# Side-chain substitutions in a nanobody against barrier-to-autointegration factor

The surface covered by the nanobody was a largely helical face of barrier-to-autointegration factor, a small DNA-binding protein, together with the adjoining loops. All structures and effects on binding described here were computed, and none was measured.

Target sequence: MSSTSQKHRDFVAEPMGEKPVGSLAGIGDVLGRKLEEKGFDKAYVVLGQFLVLRKDEELFREWLKETCGANAKQSRDCSGCLREWCDAFL

Starting nanobody: EVQLVESGGGLVQPGGSLRLSCAASGVTSSDYIMGWFRQAPGKGREFVATHINRGGRSRTNYADSVKGRFTISRDNAGNSVYLQMNSLRAEDTAVYYCLFLDLEGVRDGGLPLYWGQGTQVTVSS

Computed backbone of the complex, before any changes:
């Protein structure tokens, strides 16, 4: 049994569709709003950025910190959520 | 299907400038990421710069090694992206690849990531 959050499990259980960026593990209202201001309003846009960085989670986490101020835990939660989603659906 | 054609590579002296172009055809999405990666001999592909186009909003990202020297841009009318490279150094020598990622395709559960054939940039005195 994973120690991942319910938010993480809910996200990876189905195709993300048009889910808001705040649906990603580690991305709450504050970080989500900052991301929306920079054009990352939907989870799939953030997934696009993750994919461009060739699933390099360290590089993605640095981008996330610079873009919305995510801390280490929030960044790991988000990148892990995206990686697991990709493994399941891509 | 999307096709990418790079141009603008060549031989240049250190301190010089080049402008790379990437023309995309077959694009049906209004939401996408375009950008550049490079590959030096014997190394893996390295991120250089990206431009995200999203509902009238855009964002650029650069690798630390090129910040302040390289500028990515897009033409207003089309699906072309450019990389202006200034103050070139020997370590910028590489094959530069254009990439295109269709964000609408990602939304729909695909992985429509496309690469160009590459253009050689050589910085040598």
């Amino acid at each position: 049994m994973s120690s991942t959050s319910q938010k993480h499990r809910d996200f990876v259980a189905e195709p993300m569709g048009e889910k808001p960026v705040g649906s990603l593990a580690g991305i709450g209202d504050v970080l989500g709003r900052k991301l929306e201001e920079k054009g990352f309003d939907k989870a799939y846009v953030v997934l696009g950025q993750f994919l461009v960085l060739r699933k390099d989670e360290e590089l993605f986490r640095e981008w996330l910190k610079e873009t919305c101020g995510a801390n280490a835990k929030q960044s790991r939660d988000c990148s892990g959520c995206l990686r697991e989603w990709c493994d399941a659906f891509l | 299907e999307v096709q990418l054609v790079e141009s603008g590579g060549g031989l240049v002296q250190p301190g010089g400038s080049l402008r790379l172009s990437c023309a995309a055809s077959g694009v049906t999405s209004s939401d996408y990421i375009m950008g550049w990666f490079r590959q030096a001999p014997g190394k893996g592909r390295e991120f250089v710069a990206t431009h995200i186009n999203r509902g009238g909003r855009s964002r650029t990202n650069y690798a630390d090694s090129v910040k302040g020297r390289f500028t990515i841009s897009r033409d207003n009318a089309g699906n072309s992206v450019y990389l202006q490279m200034n103050s070139l150094r020997a370590e910028d020598t590489a094959v530069y690849y254009c990439l295109f990622l269709d964000l609408e395709g990602v939304r729909d559960g695909g992985l429509p990531l496309y690469w160009g054939q590459g253009t050689q940039v050589t910085v040598s005195s």

Residues were numbered sequentially along each chain, without an antibody numbering scheme. Each design was made from, and compared with, the best one so far, called the working design.

## 1. I52->L, R54->Y, R107->P and G109->N

The binder substitutions I52->L and R54->Y in CDR2, with R107->P and G109->N in CDR3, were predicted to diminish binding. Neither this design nor the starting nanobody could be placed reliably on the target, so no contacts explained the loss. The starting sequence remained the working design.

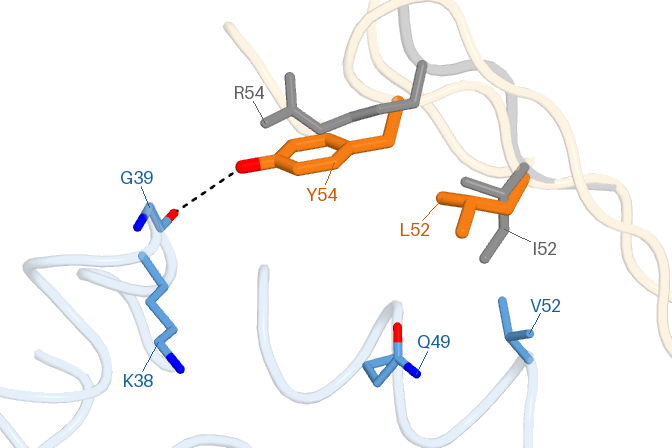
Binder R54->Y and I52->L are superimposed near target K38, G39, Q49 and V52, with old side chains gray, new ones orange and target residues blue. In every panel, a dashed line is a polar contact in that particular model; the discussion ignores those that don't recur across predictions.

## 2. I33->L, R54->K, R57->L and L111->V

With I33->L in CDR1, R54->K and R57->L in CDR2, and L111->V in CDR3, computed binding went down. The binder's position was again uncertain, leaving the cause unknown, and the set was dropped.

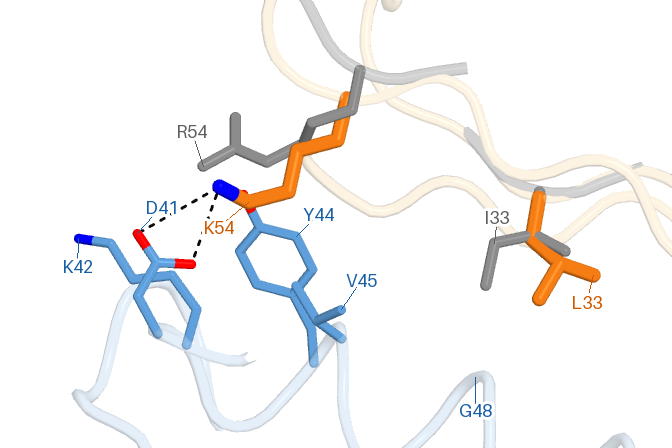
Binder R54->K and I33->L are superimposed beside target D41, K42, Y44, V45 and G48.

## 3. D31->S

D31->S in CDR1 left computed binding essentially unchanged. Serine removed a negative charge, but the model settled on no clear interface with either residue. D31 was retained.

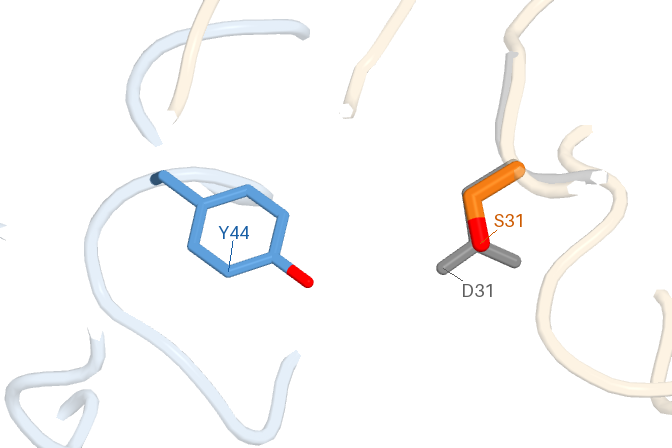
Binder D31->S is shown with target Y44.

## 4. I52->L

On its own, I52->L in CDR2 produced a large predicted gain. The previously unplaced binder took up a defined position, with L52 lying against target G39 and F40. Leucine matches isoleucine in size but branches farther from the backbone, which may have suited the close approach to a glycine and its aromatic neighbour. In design 1, the accompanying substitutions had apparently masked this benefit. The L52 variant became the working design.

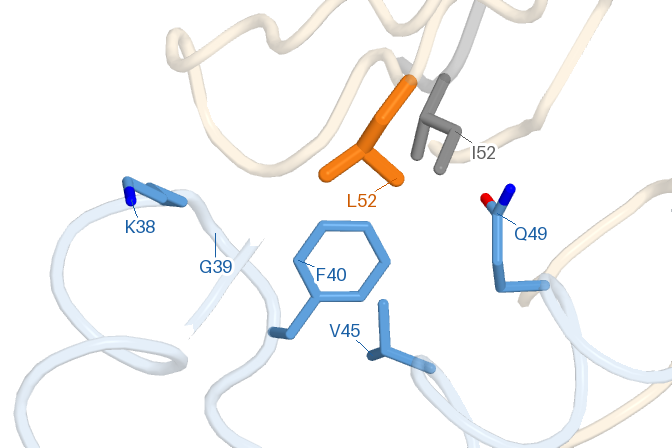
Binder I52->L is shown among target K38, G39, F40, V45 and Q49.

## 5. L52->W

L52->W, at the same CDR2 position, was predicted to diminish binding sharply. Leucine had rested on target G39 and F40, whereas tryptophan gave no dependable model of the complex. Its rigid double ring was probably too bulky for the site, and L52 stayed.

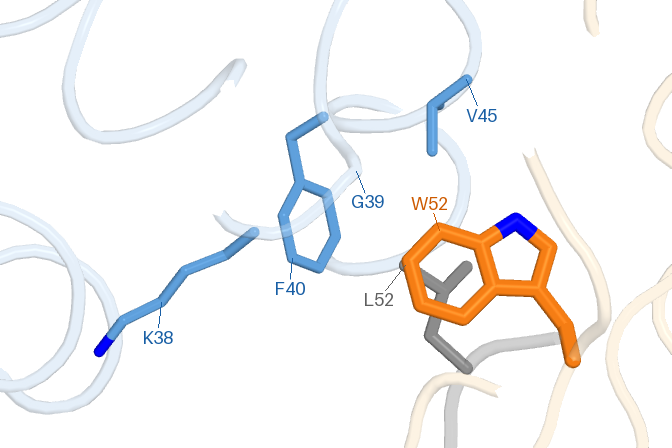
Binder L52->W appears beside target K38, G39, F40 and V45.

## 6. L99->F

At the base of CDR3, L99->F caused a large predicted loss. L99 had made a hydrophobic contact with target V52, and with phenylalanine the binder's placement became uncertain. Both side chains are nonpolar, so size or shape was the likelier problem. Leucine was kept.

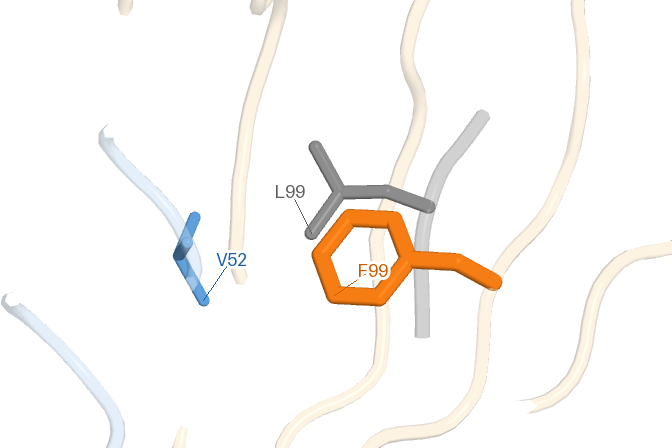
Binder L99->F is drawn with target V52.

## 7. R107->K

Computed binding went down with R107->K in CDR3. Arginine had lain against target E18 and Y44 and formed a salt bridge with E18. Lysine preserved the bridge and the Y44 contact but lost the packing against E18, and a hydrogen bond from binder N61 to target W63 also disappeared. Positive charge alone seemed insufficient to replace arginine's longer reach and flat tip, so R107 remained.

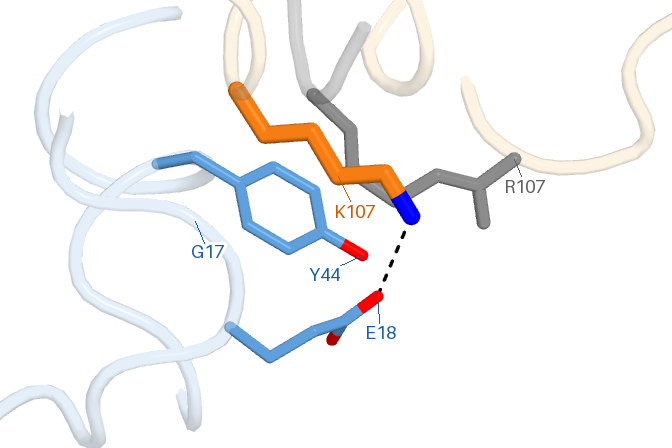
Binder R107->K is shown near target G17, E18 and Y44.

## 8. L52->Y, L103->K, L111->R and L113->F

Combining L52->Y in CDR2 with L103->K, L111->R and L113->F in CDR3 brought a large predicted loss. Binder L52 had contacted target G39 and F40, L103 had met target V45, and L111 had covered target L51 and L90, while L113 only grazed the surface. The variant had no reliable placement and was discarded. Charges facing nonpolar residues, or a ring at position 52, were plausible causes that could not be separated.

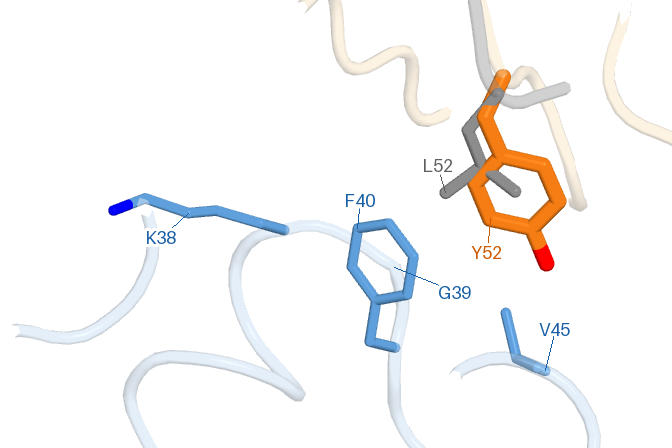
Binder L52->Y is superimposed beside target K38, G39, F40 and V45.

## 9. I33->L

I33->L in CDR1 was predicted to diminish binding. Both isomers touched target G48, Q49 and V52, so the local contacts did not explain the difference. Binder R54 did lose contact with target G39, suggesting that the altered branching disturbed neighbouring CDR2. I33 was retained.

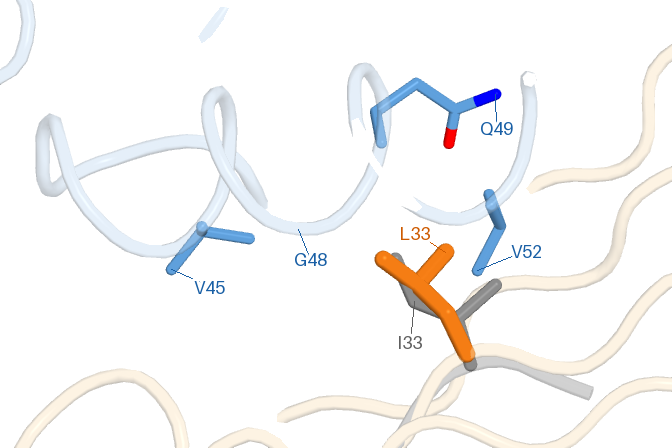
Binder I33->L appears with target V45, G48, Q49 and V52.

## 10. R54->K

With R54->K in CDR2, computed binding went down steeply. Binder R54 had leaned on target G39 and V45, formed a salt bridge with target D41 and hydrogen-bonded to target Y44. Lysine kept the bridge and touched Y44 and V45, but lost the hydrogen bond and the G39 contact. The hydrogen bond from binder T50 to target Q49 also vanished, as did the contact of binder L111 with target L90. Arginine was kept, its branched guanidinium group probably serving several partners better than a single amine could.

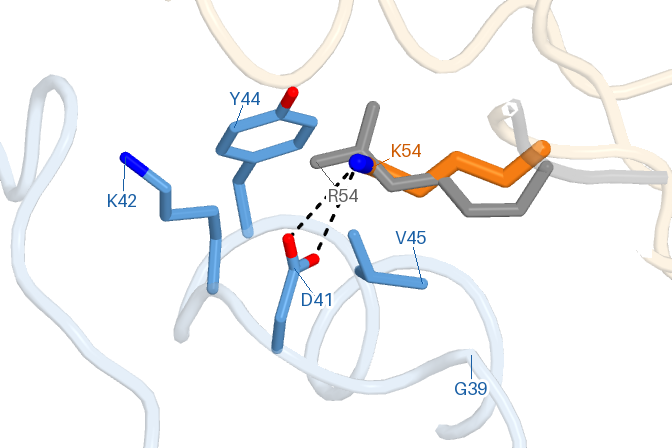
Binder R54->K is shown among target G39, D41, K42, Y44 and V45.

## 11. I33->P, T50->S, R54->M and L113->R

I33->P in CDR1, T50->S and R54->M in CDR2, and L113->R in CDR3 together gave a large predicted loss. Previously, binder I33 had covered target G48, Q49 and V52, and binder T50 had hydrogen-bonded to that glutamine. No credible complex remained, and the set was rejected. Methionine could not reproduce the salt bridge to target D41, and proline may have distorted the backbone, but neither effect was isolated.

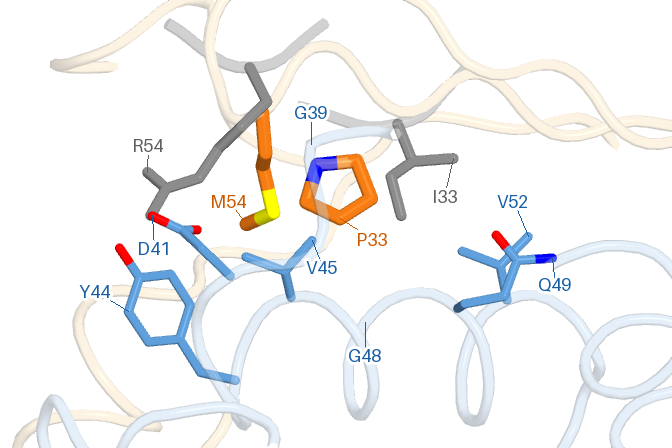
Binder R54->M and I33->P are drawn with target G39, D41, Y44, V45, G48, Q49 and V52.

## 12. R54->H, R107->L, L111->V and P112->L

R54->H in CDR2, joined by R107->L, L111->V and P112->L in CDR3, was predicted to diminish binding. Binder H54 hydrogen-bonded to target D41 in place of the salt bridge, and L107 touched target G17 and Y44 without engaging E18. Binder V111 still reached target L51 and L90, while position 112 made no lasting contact in either form.

Elsewhere, binder D31 gained a hydrogen bond to target Y44, binder T50 and N61 lost theirs, and binder D64 approached the similarly charged target E66. Giving up the salt bridges plausibly contributed, though individual effects were unresolved. The working design stood.

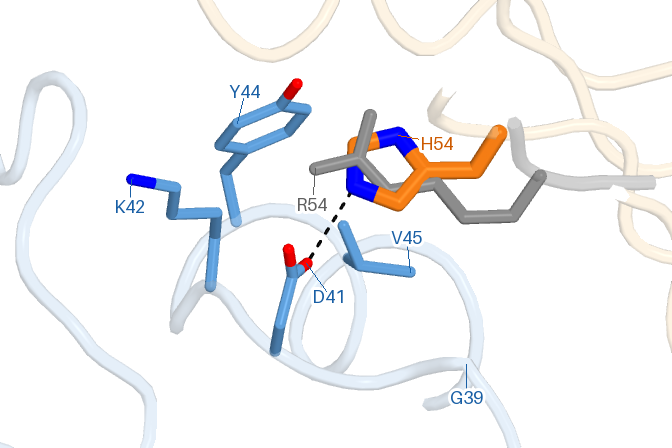
Binder R54->H appears near target G39, D41, K42, Y44 and V45.

## 13. I33->M

I33->M in CDR1 led to a predicted loss. Methionine met target G48, Q49 and V52 as isoleucine had, but the surroundings shifted. Binder T50 traded its hydrogen bond to target Q49 for contact with V52, binder R54 left target G39, and binder N61 lost its bond to target W63. Binder D64 also drew near target E66. Isoleucine, which was kept, may have held the interface in better register than the longer, more flexible chain.

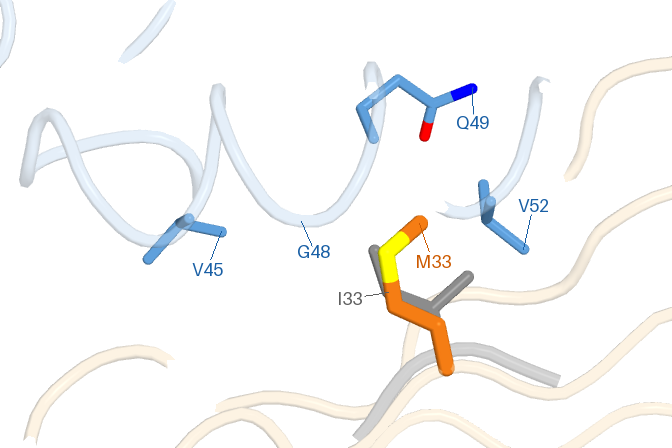
Binder I33->M is shown beside target V45, G48, Q49 and V52.

## 14. R54->I

R54->I in CDR2 was predicted to diminish binding greatly. Isoleucine could supply neither the salt bridge to target D41 nor the hydrogen bond to target Y44, which probably explained why the binder no longer had a defined position. Arginine stayed.

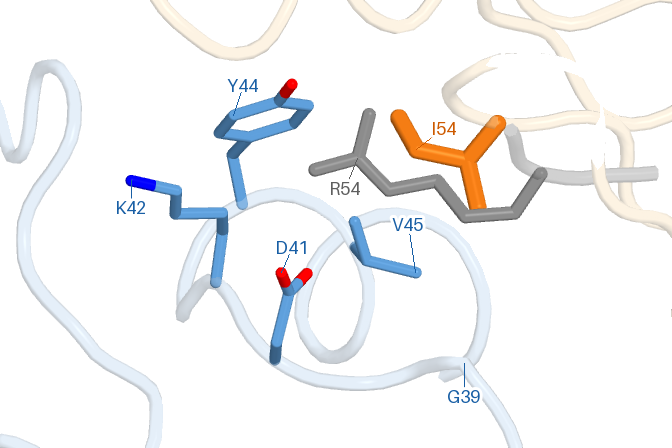
Binder R54->I is drawn among target G39, D41, K42, Y44 and V45.

## 15. S29->T, G109->N, G110->R and L111->V

S29->T in CDR1, together with G109->N, G110->R and L111->V in CDR3, was predicted to boost binding greatly. Neither glycine had made a persistent contact, whereas N109 rested against target W85 and R110 brushed target L90. Binder V111 preserved the contacts with target L51 and L90, position 29 still had no steady partner, and binder W115 lost contact with target R54.

The added packing may have helped, and replacing glycines may have stiffened the loop. No single substitution could be credited, particularly as G109->N and L111->V had each appeared in earlier combinations with predicted losses. All four entered the working design.

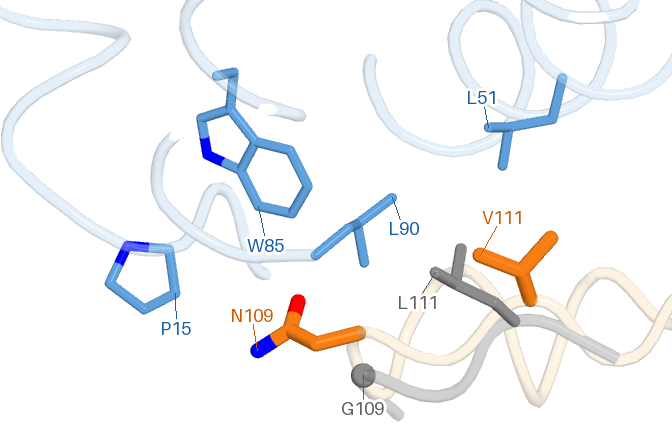
Binder L111->V and G109->N are shown with target P15, L51, W85 and L90.

## 16. L52->T, L99->F, L103->Q and L113->R

After L52->T in CDR2 and L99->F, L103->Q and L113->R in CDR3, computed binding went down sharply. Binder L52 had covered target G39, F40 and V45, with L103 also meeting target V45 and L99 meeting target V52. The variant could not be positioned with confidence and was set aside. Polar replacements probably matched these nonpolar partners poorly, although L99->F alone had already caused a large predicted loss.

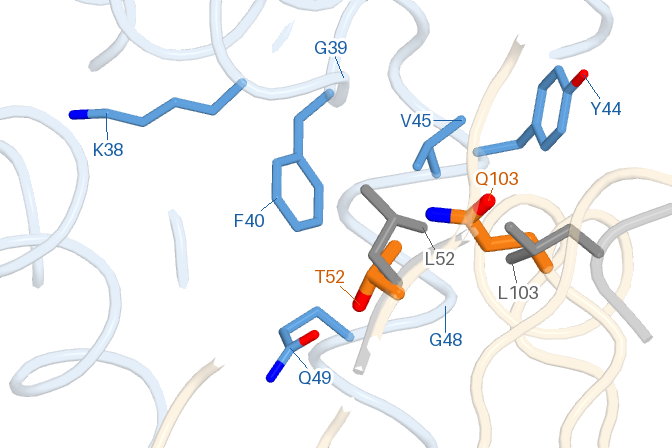
Binder L52->T and L103->Q are superimposed near target K38, G39, F40, Y44, V45, G48 and Q49.

## 17. R59->F, L101->I, V106->P and N109->G

R59->F in CDR2, with L101->I, V106->P and N109->G in CDR3, resulted in a large predicted loss. Binder R59 had touched target F40 and the like-charged K38, and L101 had lain over target G48 and V52. Binder V106 had met target Y44, L47 and L51, and N109 had met target W85. No dependable interface remained. Any relief of charge repulsion was perhaps outweighed by a reshaped CDR3, and the substitutions were not kept.

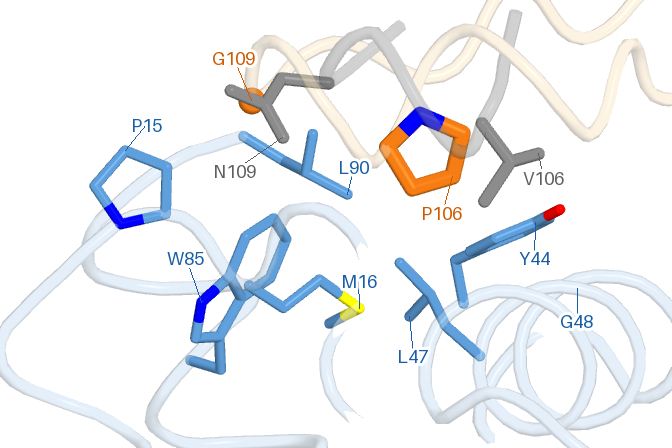
Binder V106->P and N109->G appear with target P15, M16, Y44, L47, G48, W85 and L90.

## What the predictions favored

Design 15 was the best overall, with a large predicted gain over the start. It carried S29->T, I52->L, G109->N, G110->R and L111->V.

Final nanobody: EVQLVESGGGLVQPGGSLRLSCAASGVTTSDYIMGWFRQAPGKGREFVATHLNRGGRSRTNYADSVKGRFTISRDNAGNSVYLQMNSLRAEDTAVYYCLFLDLEGVRDNRVPLYWGQGTQVTVSS

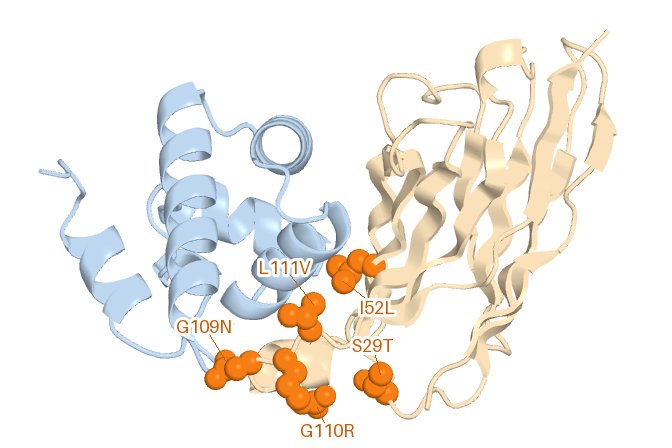
The final complex is shown with the target pale blue, the binder pale orange and side chains differing from the start as orange spheres.

The predictions favored aliphatic side chains over the target's nonpolar helical face. Binder I33, L99 and L101 gathered around target V52, L103 covered target V45, and V106 and V111 met target L51. Leucine at binder position 52, against target G39 and F40, gave the only predicted gain traced to one substitution. N109, R110 and V111 were favored as a group with T29. Binder framework residues F37 and F47 extended the packing across target V52, L53 and R54, but were never varied.

Around this core, the models favored arginine at binder positions 54 and 107, paired with target D41 and E18 respectively. Further polar links joined binder T50 to target Q49, binder R57 to the backbone of target E36, and binder K67 to target E66.

Single substitutions argued against tryptophan at binder position 52, phenylalanine at 99, leucine or methionine at 33, isoleucine at 54, and even lysine at 54 or 107. Prolines and polar replacements in the hydrophobic core also looked unfavorable, although they were tested only in combinations. Predicted binding to this surface depended on side-chain shape as well as on charge and hydrophobicity.